# Interface mutations in a nanobody designed against a CinA C-terminal domain-containing protein

The starting design was a nanobody (VHH) modelled against a CinA C-terminal domain-containing protein, with its three complementarity-determining regions (CDRs) spread over a target strand and the neighbouring helices. All structures and binding changes described here were predicted by computation, not observed in experiments.

Target sequence: MKKLERLIGKSLREQGLKLALAESCTGGLLSSMITDVAGSSDYFLGSVVAYDNGVKQTELGVKATTLKKYGAVSKETVLEMARGVRKRLQADISAAITGIAGPGGGSHEKPVGLVFIAVSKGRTTEVQRFVFKGGRKSIKKQSAEAALSMLAEALGIKS

Starting nanobody: EVQLVESGGGLVQPGGSLRLSCAASGFFFSFSLMSWVRQAPGKGLEWVATISAQGDYTDYVDSVKGRFTISRDNAKKSLYLQMNSLRAEDTAVYYCAKTRIIDDDEIEYYRGQGTLVTVSS

Folding the sequences together gives this model.
Amino acid sequence: MKKLERLIGKSLREQGLKLALAESCTGGLLSSMITDVAGSSDYFLGSVVAYDNGVKQTELGVKATTLKKYGAVSKETVLEMARGVRKRLQADISAAITGIAGPGGGSHEKPVGLVFIAVSKGRTTEVQRFVFKGGRKSIKKQSAEAALSMLAEALGIKS
Amino acid sequence: EVQLVESGGGLVQPGGSLRLSCAASGFFFSFSLMSWVRQAPGKGLEWVATISAQGDYTDYVDSVKGRFTISRDNAKKSLYLQMNSLRAEDTAVYYCAKTRIIDDDEIEYYRGQGTLVTVSS
Repeated sequence: MKKLERLIGKSLREQGLKLALAESCTGGLLSSMITDVAGSSDYFLGSVVAYDNGVKQTELGVKATTLKKYGAVSKETVLEMARGVRKRLQADISAAITGIAGPGGGSHEKPVGLVFIAVSKGRTTEVQRFVFKGGRKSIKKQSAEAALSMLAEALGIKS
Repeated sequence: EVQLVESGGGLVQPGGSLRLSCAASGFFFSFSLMSWVRQAPGKGLEWVATISAQGDYTDYVDSVKGRFTISRDNAKKSLYLQMNSLRAEDTAVYYCAKTRIIDDDEIEYYRGQGTLVTVSS
């Protein structure tokens, strides 16, 4: 059931807010879940799937110094992704996801399952760190679900 | 609406132990950063400990390291603080807090009504 996606859509419509998304490791999964709701074009402007660091820089305005110093999977990068997509698409609220879905790509400091998610609304951007367990597809799904939870809370939706 | 109900406070002698509990509702507890904060009589709020949503990361103020342990049970929507080797300086109202990191390292707390811990002979 897609109850949370429908509640988010209803809330965006009621508040007159437009949504944009920036995705990396989820590959468009969060965008797909949002668009599974009929009528989502009323509030969903679109997304940038910024899989490559160059795309994060050119399309989202992520600073080269941020990527060099903290890497693509970091609190600093996801904050800039969320702010960047919101500015680029002129949205009222955005969410951004970057992480390591595996099975490879992890390290001691950044394990497989490490995901940062940001939501930008009004004058603030909230960032949260997760370490999800499971295989690649499960980590991607959990990442999208966590982003939906953060969006819902930013919109005032109760659990 | 965020609801946080702390319990387990009381009077204890120096060197003693208490376990604080917090029952959470009205938000996505399993995806939330959680903290304990405290307020000693006549003082401002002091951060005590923080635990990540999945429990894989914890951090503590220096004065409680090695004595206090923060933990959570996401299935029960509960947060805990095990307090050992209590000292008079630990006397405070303890608050369970939903914690948000805003912008670059600004912290926002949504807290309950608190539970009083008194450490006294």

Residues are numbered sequentially along each chain, not by an antibody scheme. CDR1 placed Phe28 and Phe31 against the target's C-terminal helix, while CDR2 lay over target residues Arg129 to Val131. CDR3 paired its backbone with the target strand at Thr125 and Val127, with salt bridges around it.

## 1. E106R

E106R moved predicted binding upward. In CDR3, Glu106 had made no persistent contact, and the arginine only grazed target Thr124. So light a contact hardly explained the gain, although reversing the charge may have suited a surface carrying acidic residues such as target Glu126. This variant became the current lead.

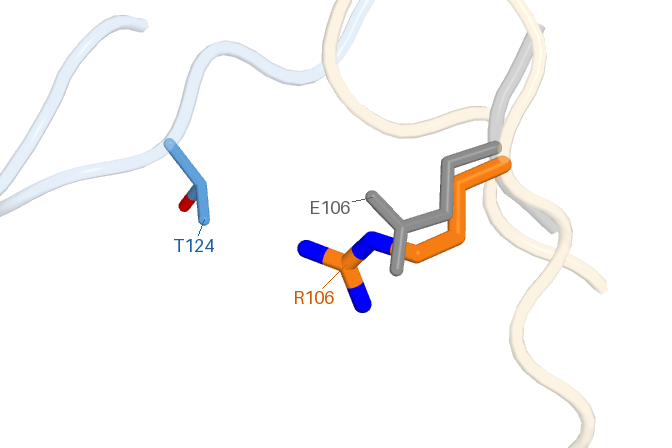
E106R beside target Thr124, with the old side chain in gray, the new one in orange and the target in blue. Dashes in these pictures mark polar contacts in a single prediction; the text follows the consensus of the predictions, so the two can differ.

## 2. F28L+D56M

In predicted binding, the F28L+D56M variant was severely impaired. In the current lead, Phe28 of CDR1 rested against target Leu4, Ser149, Ala152, Glu153 and Ser159, while Asp56 of CDR2 formed a salt bridge with target Arg129. The variant could not be placed reliably on the target. Loss of the broad ring, the charge or both could have been responsible, and neither mutation was kept.

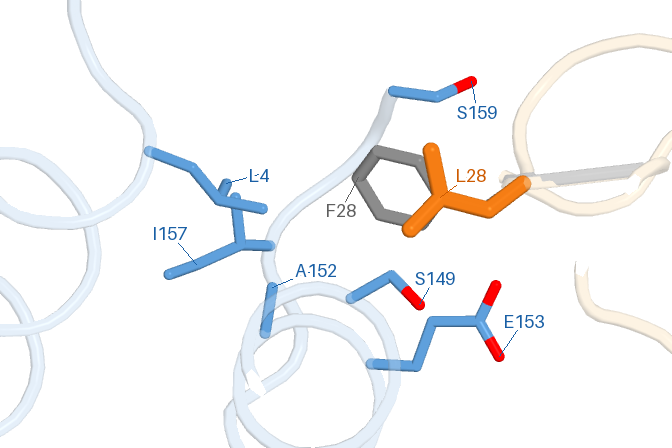
F28L, superimposed on the earlier pose, among target Leu4, Ser149, Ala152, Glu153, Ile157 and Ser159.

## 3. L33I

Binding after L33I was predicted to be weaker. Both leucine and isoleucine at this CDR1 position only brushed target Gln128, so the contacts did not explain the loss. Branching closer to the backbone may have suited the loop less well. Leu33 was retained.

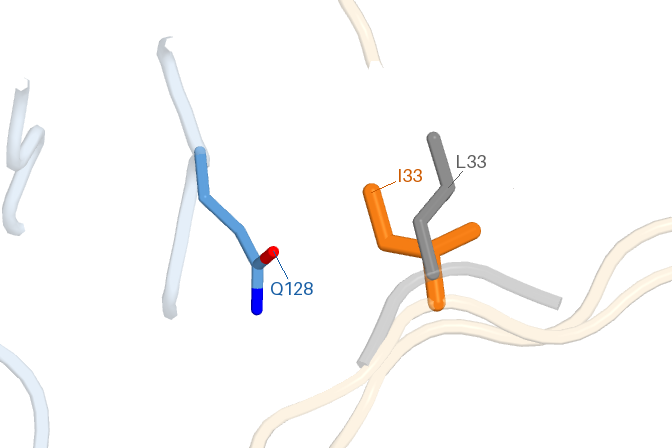
L33I beside target Gln128.

## 4. R100K

R100K amounted to a loss for modelled binding. Like Arg100 in CDR3, the lysine lay against target Glu126 and formed a salt bridge with it. Charge alone therefore seemed insufficient, perhaps because arginine's flat guanidinium group offers better hydrogen-bonding geometry to a carboxylate. The current lead was unchanged.

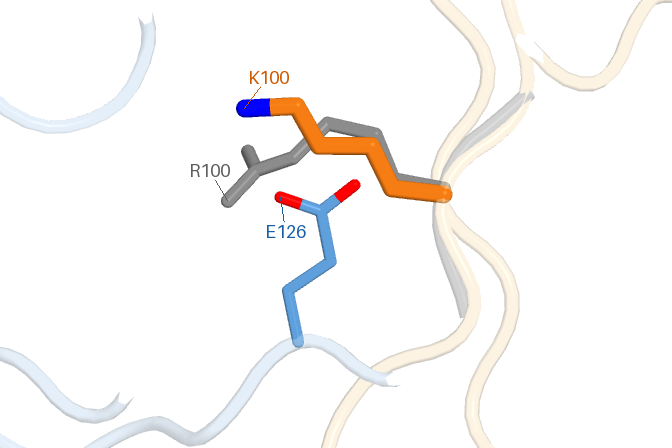
R100K next to target Glu126.

## 5. R100L

R100L sent predicted binding sharply downward, and no dependable pose emerged. Leucine could not reproduce the salt bridge from Arg100 to target Glu126. Together with the milder loss for lysine, this suggested that positive charge mattered most here, with arginine's shape adding a further benefit. Arg100 stayed.

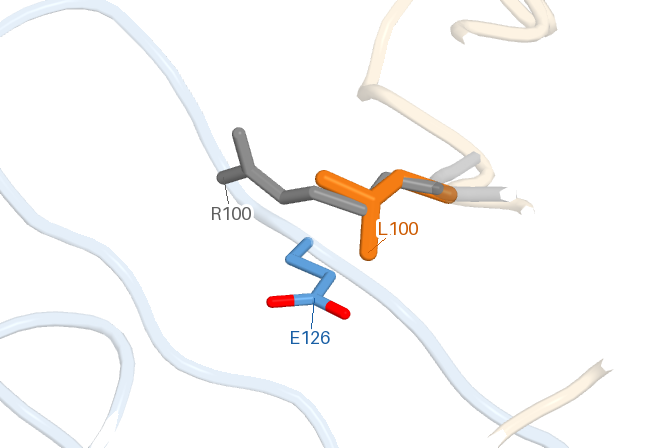
R100L with target Glu126.

## 6. G26E+F28N

The G26E+F28N variant was greatly impaired in computed binding. In CDR1, Asn28 merely skimmed target Ser149 and Glu153, giving up the ring's extensive packing and the backbone hydrogen bond to Glu153. Binder Phe27 also lost its backbone hydrogen bond to target Ser159, while Glu26, like the glycine before it, scarcely reached the target's tail. The lost packing offered a plausible cause, but an effect of the added negative charge could not be excluded. Both mutations were dropped.

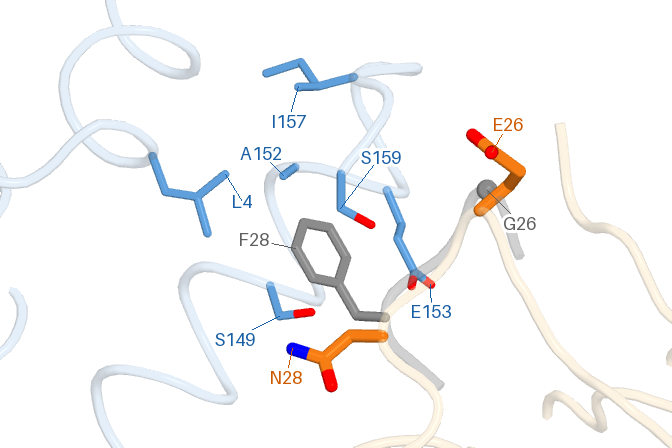
G26E+F28N with target Leu4, Ser149, Ala152, Glu153, Ile157 and Ser159.

## 7. D103L

Predicted binding after D103L was much weaker. Asp103 in CDR3 had formed a salt bridge with Arg83, on a target helix, and hydrogen bonds with the backbone of target Thr125. Leucine is similar in size but has no polar side-chain group, which probably explained why the variant found no convincing placement. It was not carried forward.

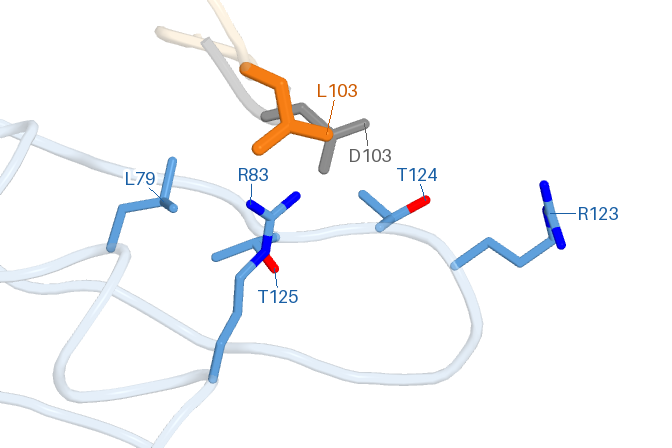
D103L among target Leu79, Arg83, Arg123, Thr124 and Thr125.

## 8. D103Y

D103Y represented a large loss for predicted binding, and its pose was likewise uncertain. Tyrosine can form hydrogen bonds, but it is bulky and uncharged. Both replacements thus pointed to a need for a short, acidic side chain able to engage target Arg83 and Thr125 together. Asp103 was retained.

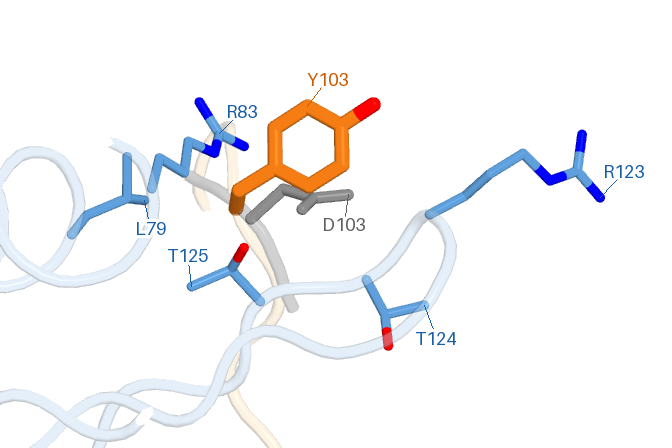
D103Y among target Leu79, Arg83, Arg123, Thr124 and Thr125.

## 9. K98F

With K98F, computed binding fell steeply. Lys98, at the base of CDR3, had formed a salt bridge with Glu153 on the target's C-terminal helix. The variant gave no trustworthy pose, presumably because an aromatic ring could not replace that charge pairing. The current lead stood.

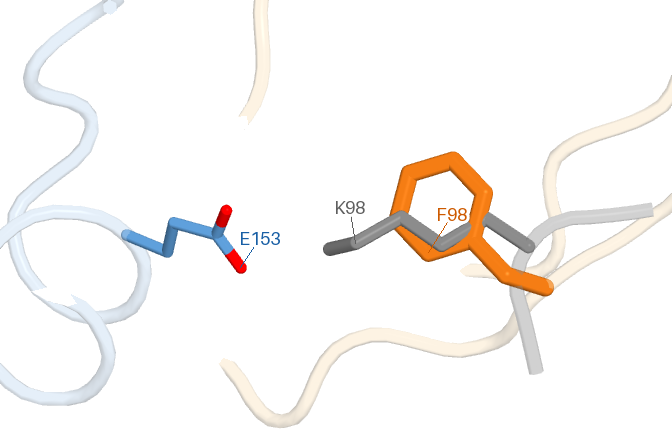
K98F, overlaid on the earlier pose, beside target Glu153.

## 10. F27L

In predicted binding, the F27L variant was greatly improved. Leu27 kept the backbone hydrogen bond to target Ser159, and the new contacts arose at its CDR1 neighbours: Gly26 gained a main-chain hydrogen bond with Ser159, and Phe28 extended its packing to target Lys158. The smaller side chain may have let the loop settle more closely against the target's tail. F27L joined E106R in the current lead.

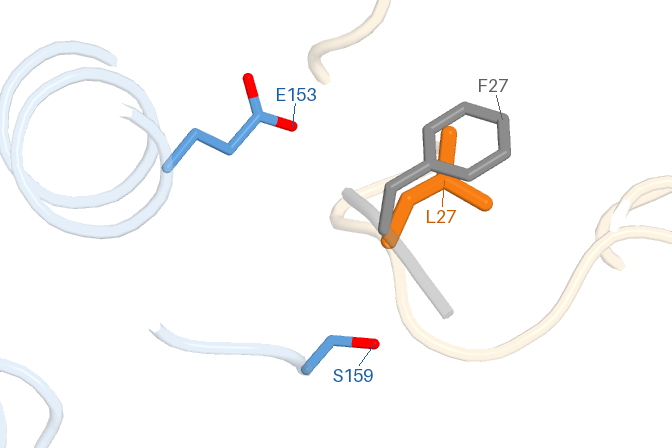
F27L near target Glu153 and Ser159.

## 11. G26R+D56L

Binding after G26R+D56L was computed to be far weaker. Arg26 in CDR1 only brushed target Lys158 and Ser159, without the main-chain hydrogen bond that glycine had made. In CDR2, Leu56 still lay against target Val131 and also reached Lys133, but the salt bridge to target Arg129 was gone. The added packing apparently did not compensate for the lost polar contacts, although this variant alone could not apportion the effect. It was set aside.

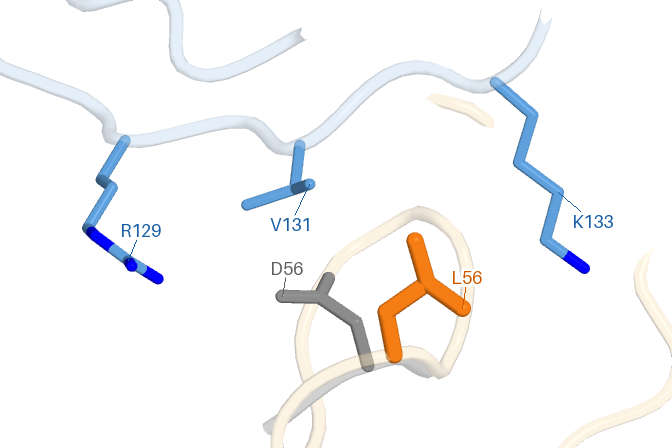
D56L with target Arg129, Val131 and Lys133.

## 12. L27H+D56N

L27H+D56N proved a major loss for modelled binding, with no reliable pose. Histidine put a polar ring at the CDR1 position whose backbone had bonded to target Ser159. Asparagine preserved the shape of Asp56 but removed the charge that paired with target Arg129. Either change could have contributed, and neither was adopted.

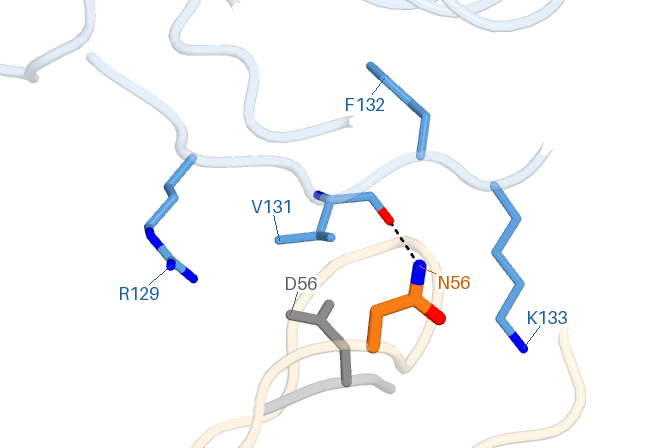
D56N with target Arg129, Val131, Phe132 and Lys133.

## 13. Y57K

Y57K moved predicted binding in no clear direction. Tyrosine and lysine at this CDR2 position each made only glancing contact with target Arg129, consistent with a peripheral site that tolerated quite different side chains. The current lead was kept as it was.

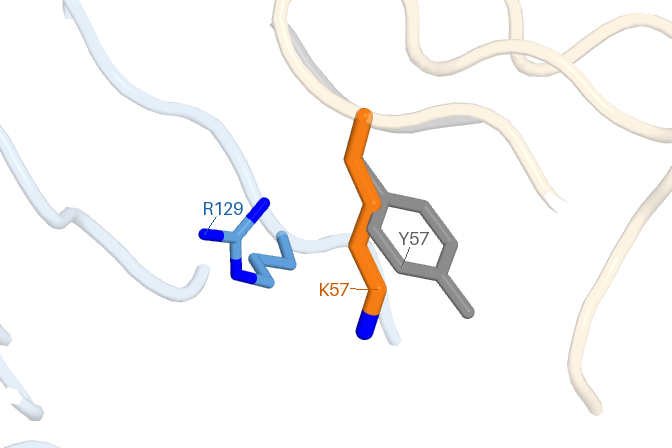
Y57K beside target Arg129.

## 14. G55S+Y57K

The G55S+Y57K variant showed improved binding in the predictions. Neither glycine nor serine at position 55 made lasting contact with the target, and Lys57 again only grazed target Arg129. Because Y57K alone had been neutral, the gain appeared to depend on Ser55, by itself or together with the lysine. The contacts offered no explanation, though serine may have restrained the CDR2 turn. Both mutations entered the current lead.

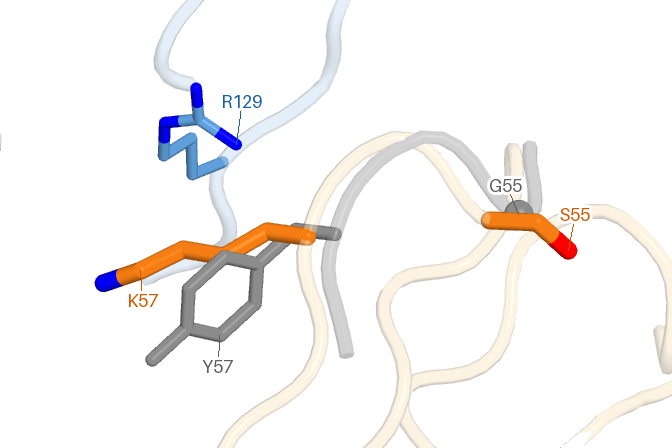
G55S+Y57K with target Arg129.

## 15. G26R

Predicted binding after G26R was about the same. Here Arg26 preserved the main-chain hydrogen bond from CDR1 to target Ser159 and lay against target Lys158, without evident benefit, so it was not kept. This tolerance suggested that D56L had driven the loss in variant 11, although the background differed and Arg26 had lacked the hydrogen bond there.

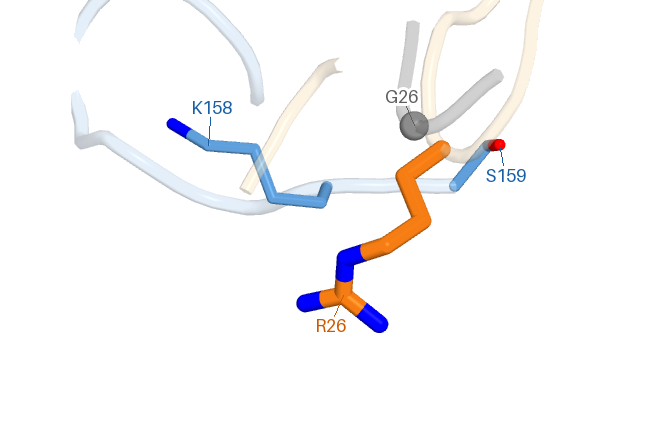
G26R beside target Lys158 and Ser159.

## The final design and the target's preferences

The best design was variant 14, which carried F27L+G55S+Y57K+E106R. Its predicted binding was far better than that of the start, and its interface was modelled with confidence.

Final nanobody: EVQLVESGGGLVQPGGSLRLSCAASGLFFSFSLMSWVRQAPGKGLEWVATISAQSDKTDYVDSVKGRFTISRDNAKKSLYLQMNSLRAEDTAVYYCAKTRIIDDDRIEYYRGQGTLVTVSS

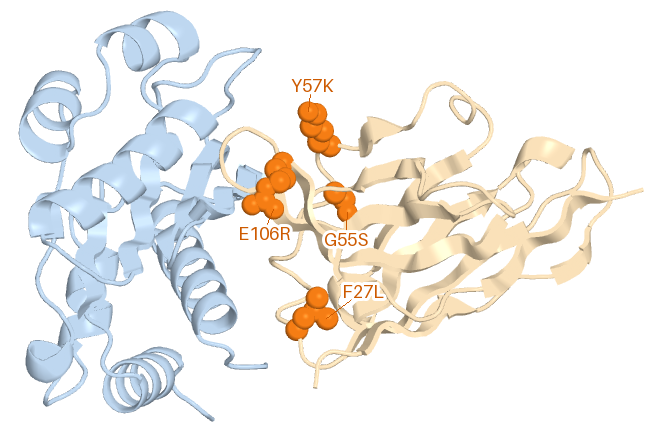
The final complex, with the target in pale blue, the binder in pale orange and the side chains that differ from the start as orange spheres.

The predictions favored a binder that matched the target's charges: Lys98 against target Glu153, Arg100 (in preference to lysine) against target Glu126, and Asp103 against target Arg83. An acid at position 56, facing target Arg129, and an aromatic ring at position 28, on the C-terminal helix, also appeared important, although both were changed only in double mutants. The packing of binder Phe31, the backbone pairing of Ile101 and the salt bridge from Asp105 to target Lys75 persisted in the final model but were never tested.

The predicted gains lay around this core, with leucine at position 27, arginine at 106, and serine at 55 alongside lysine at 57. The predictions favored keeping leucine at 33 and, above all, avoiding hydrophobic or aromatic replacements for the charged side chains at 98, 100 and 103.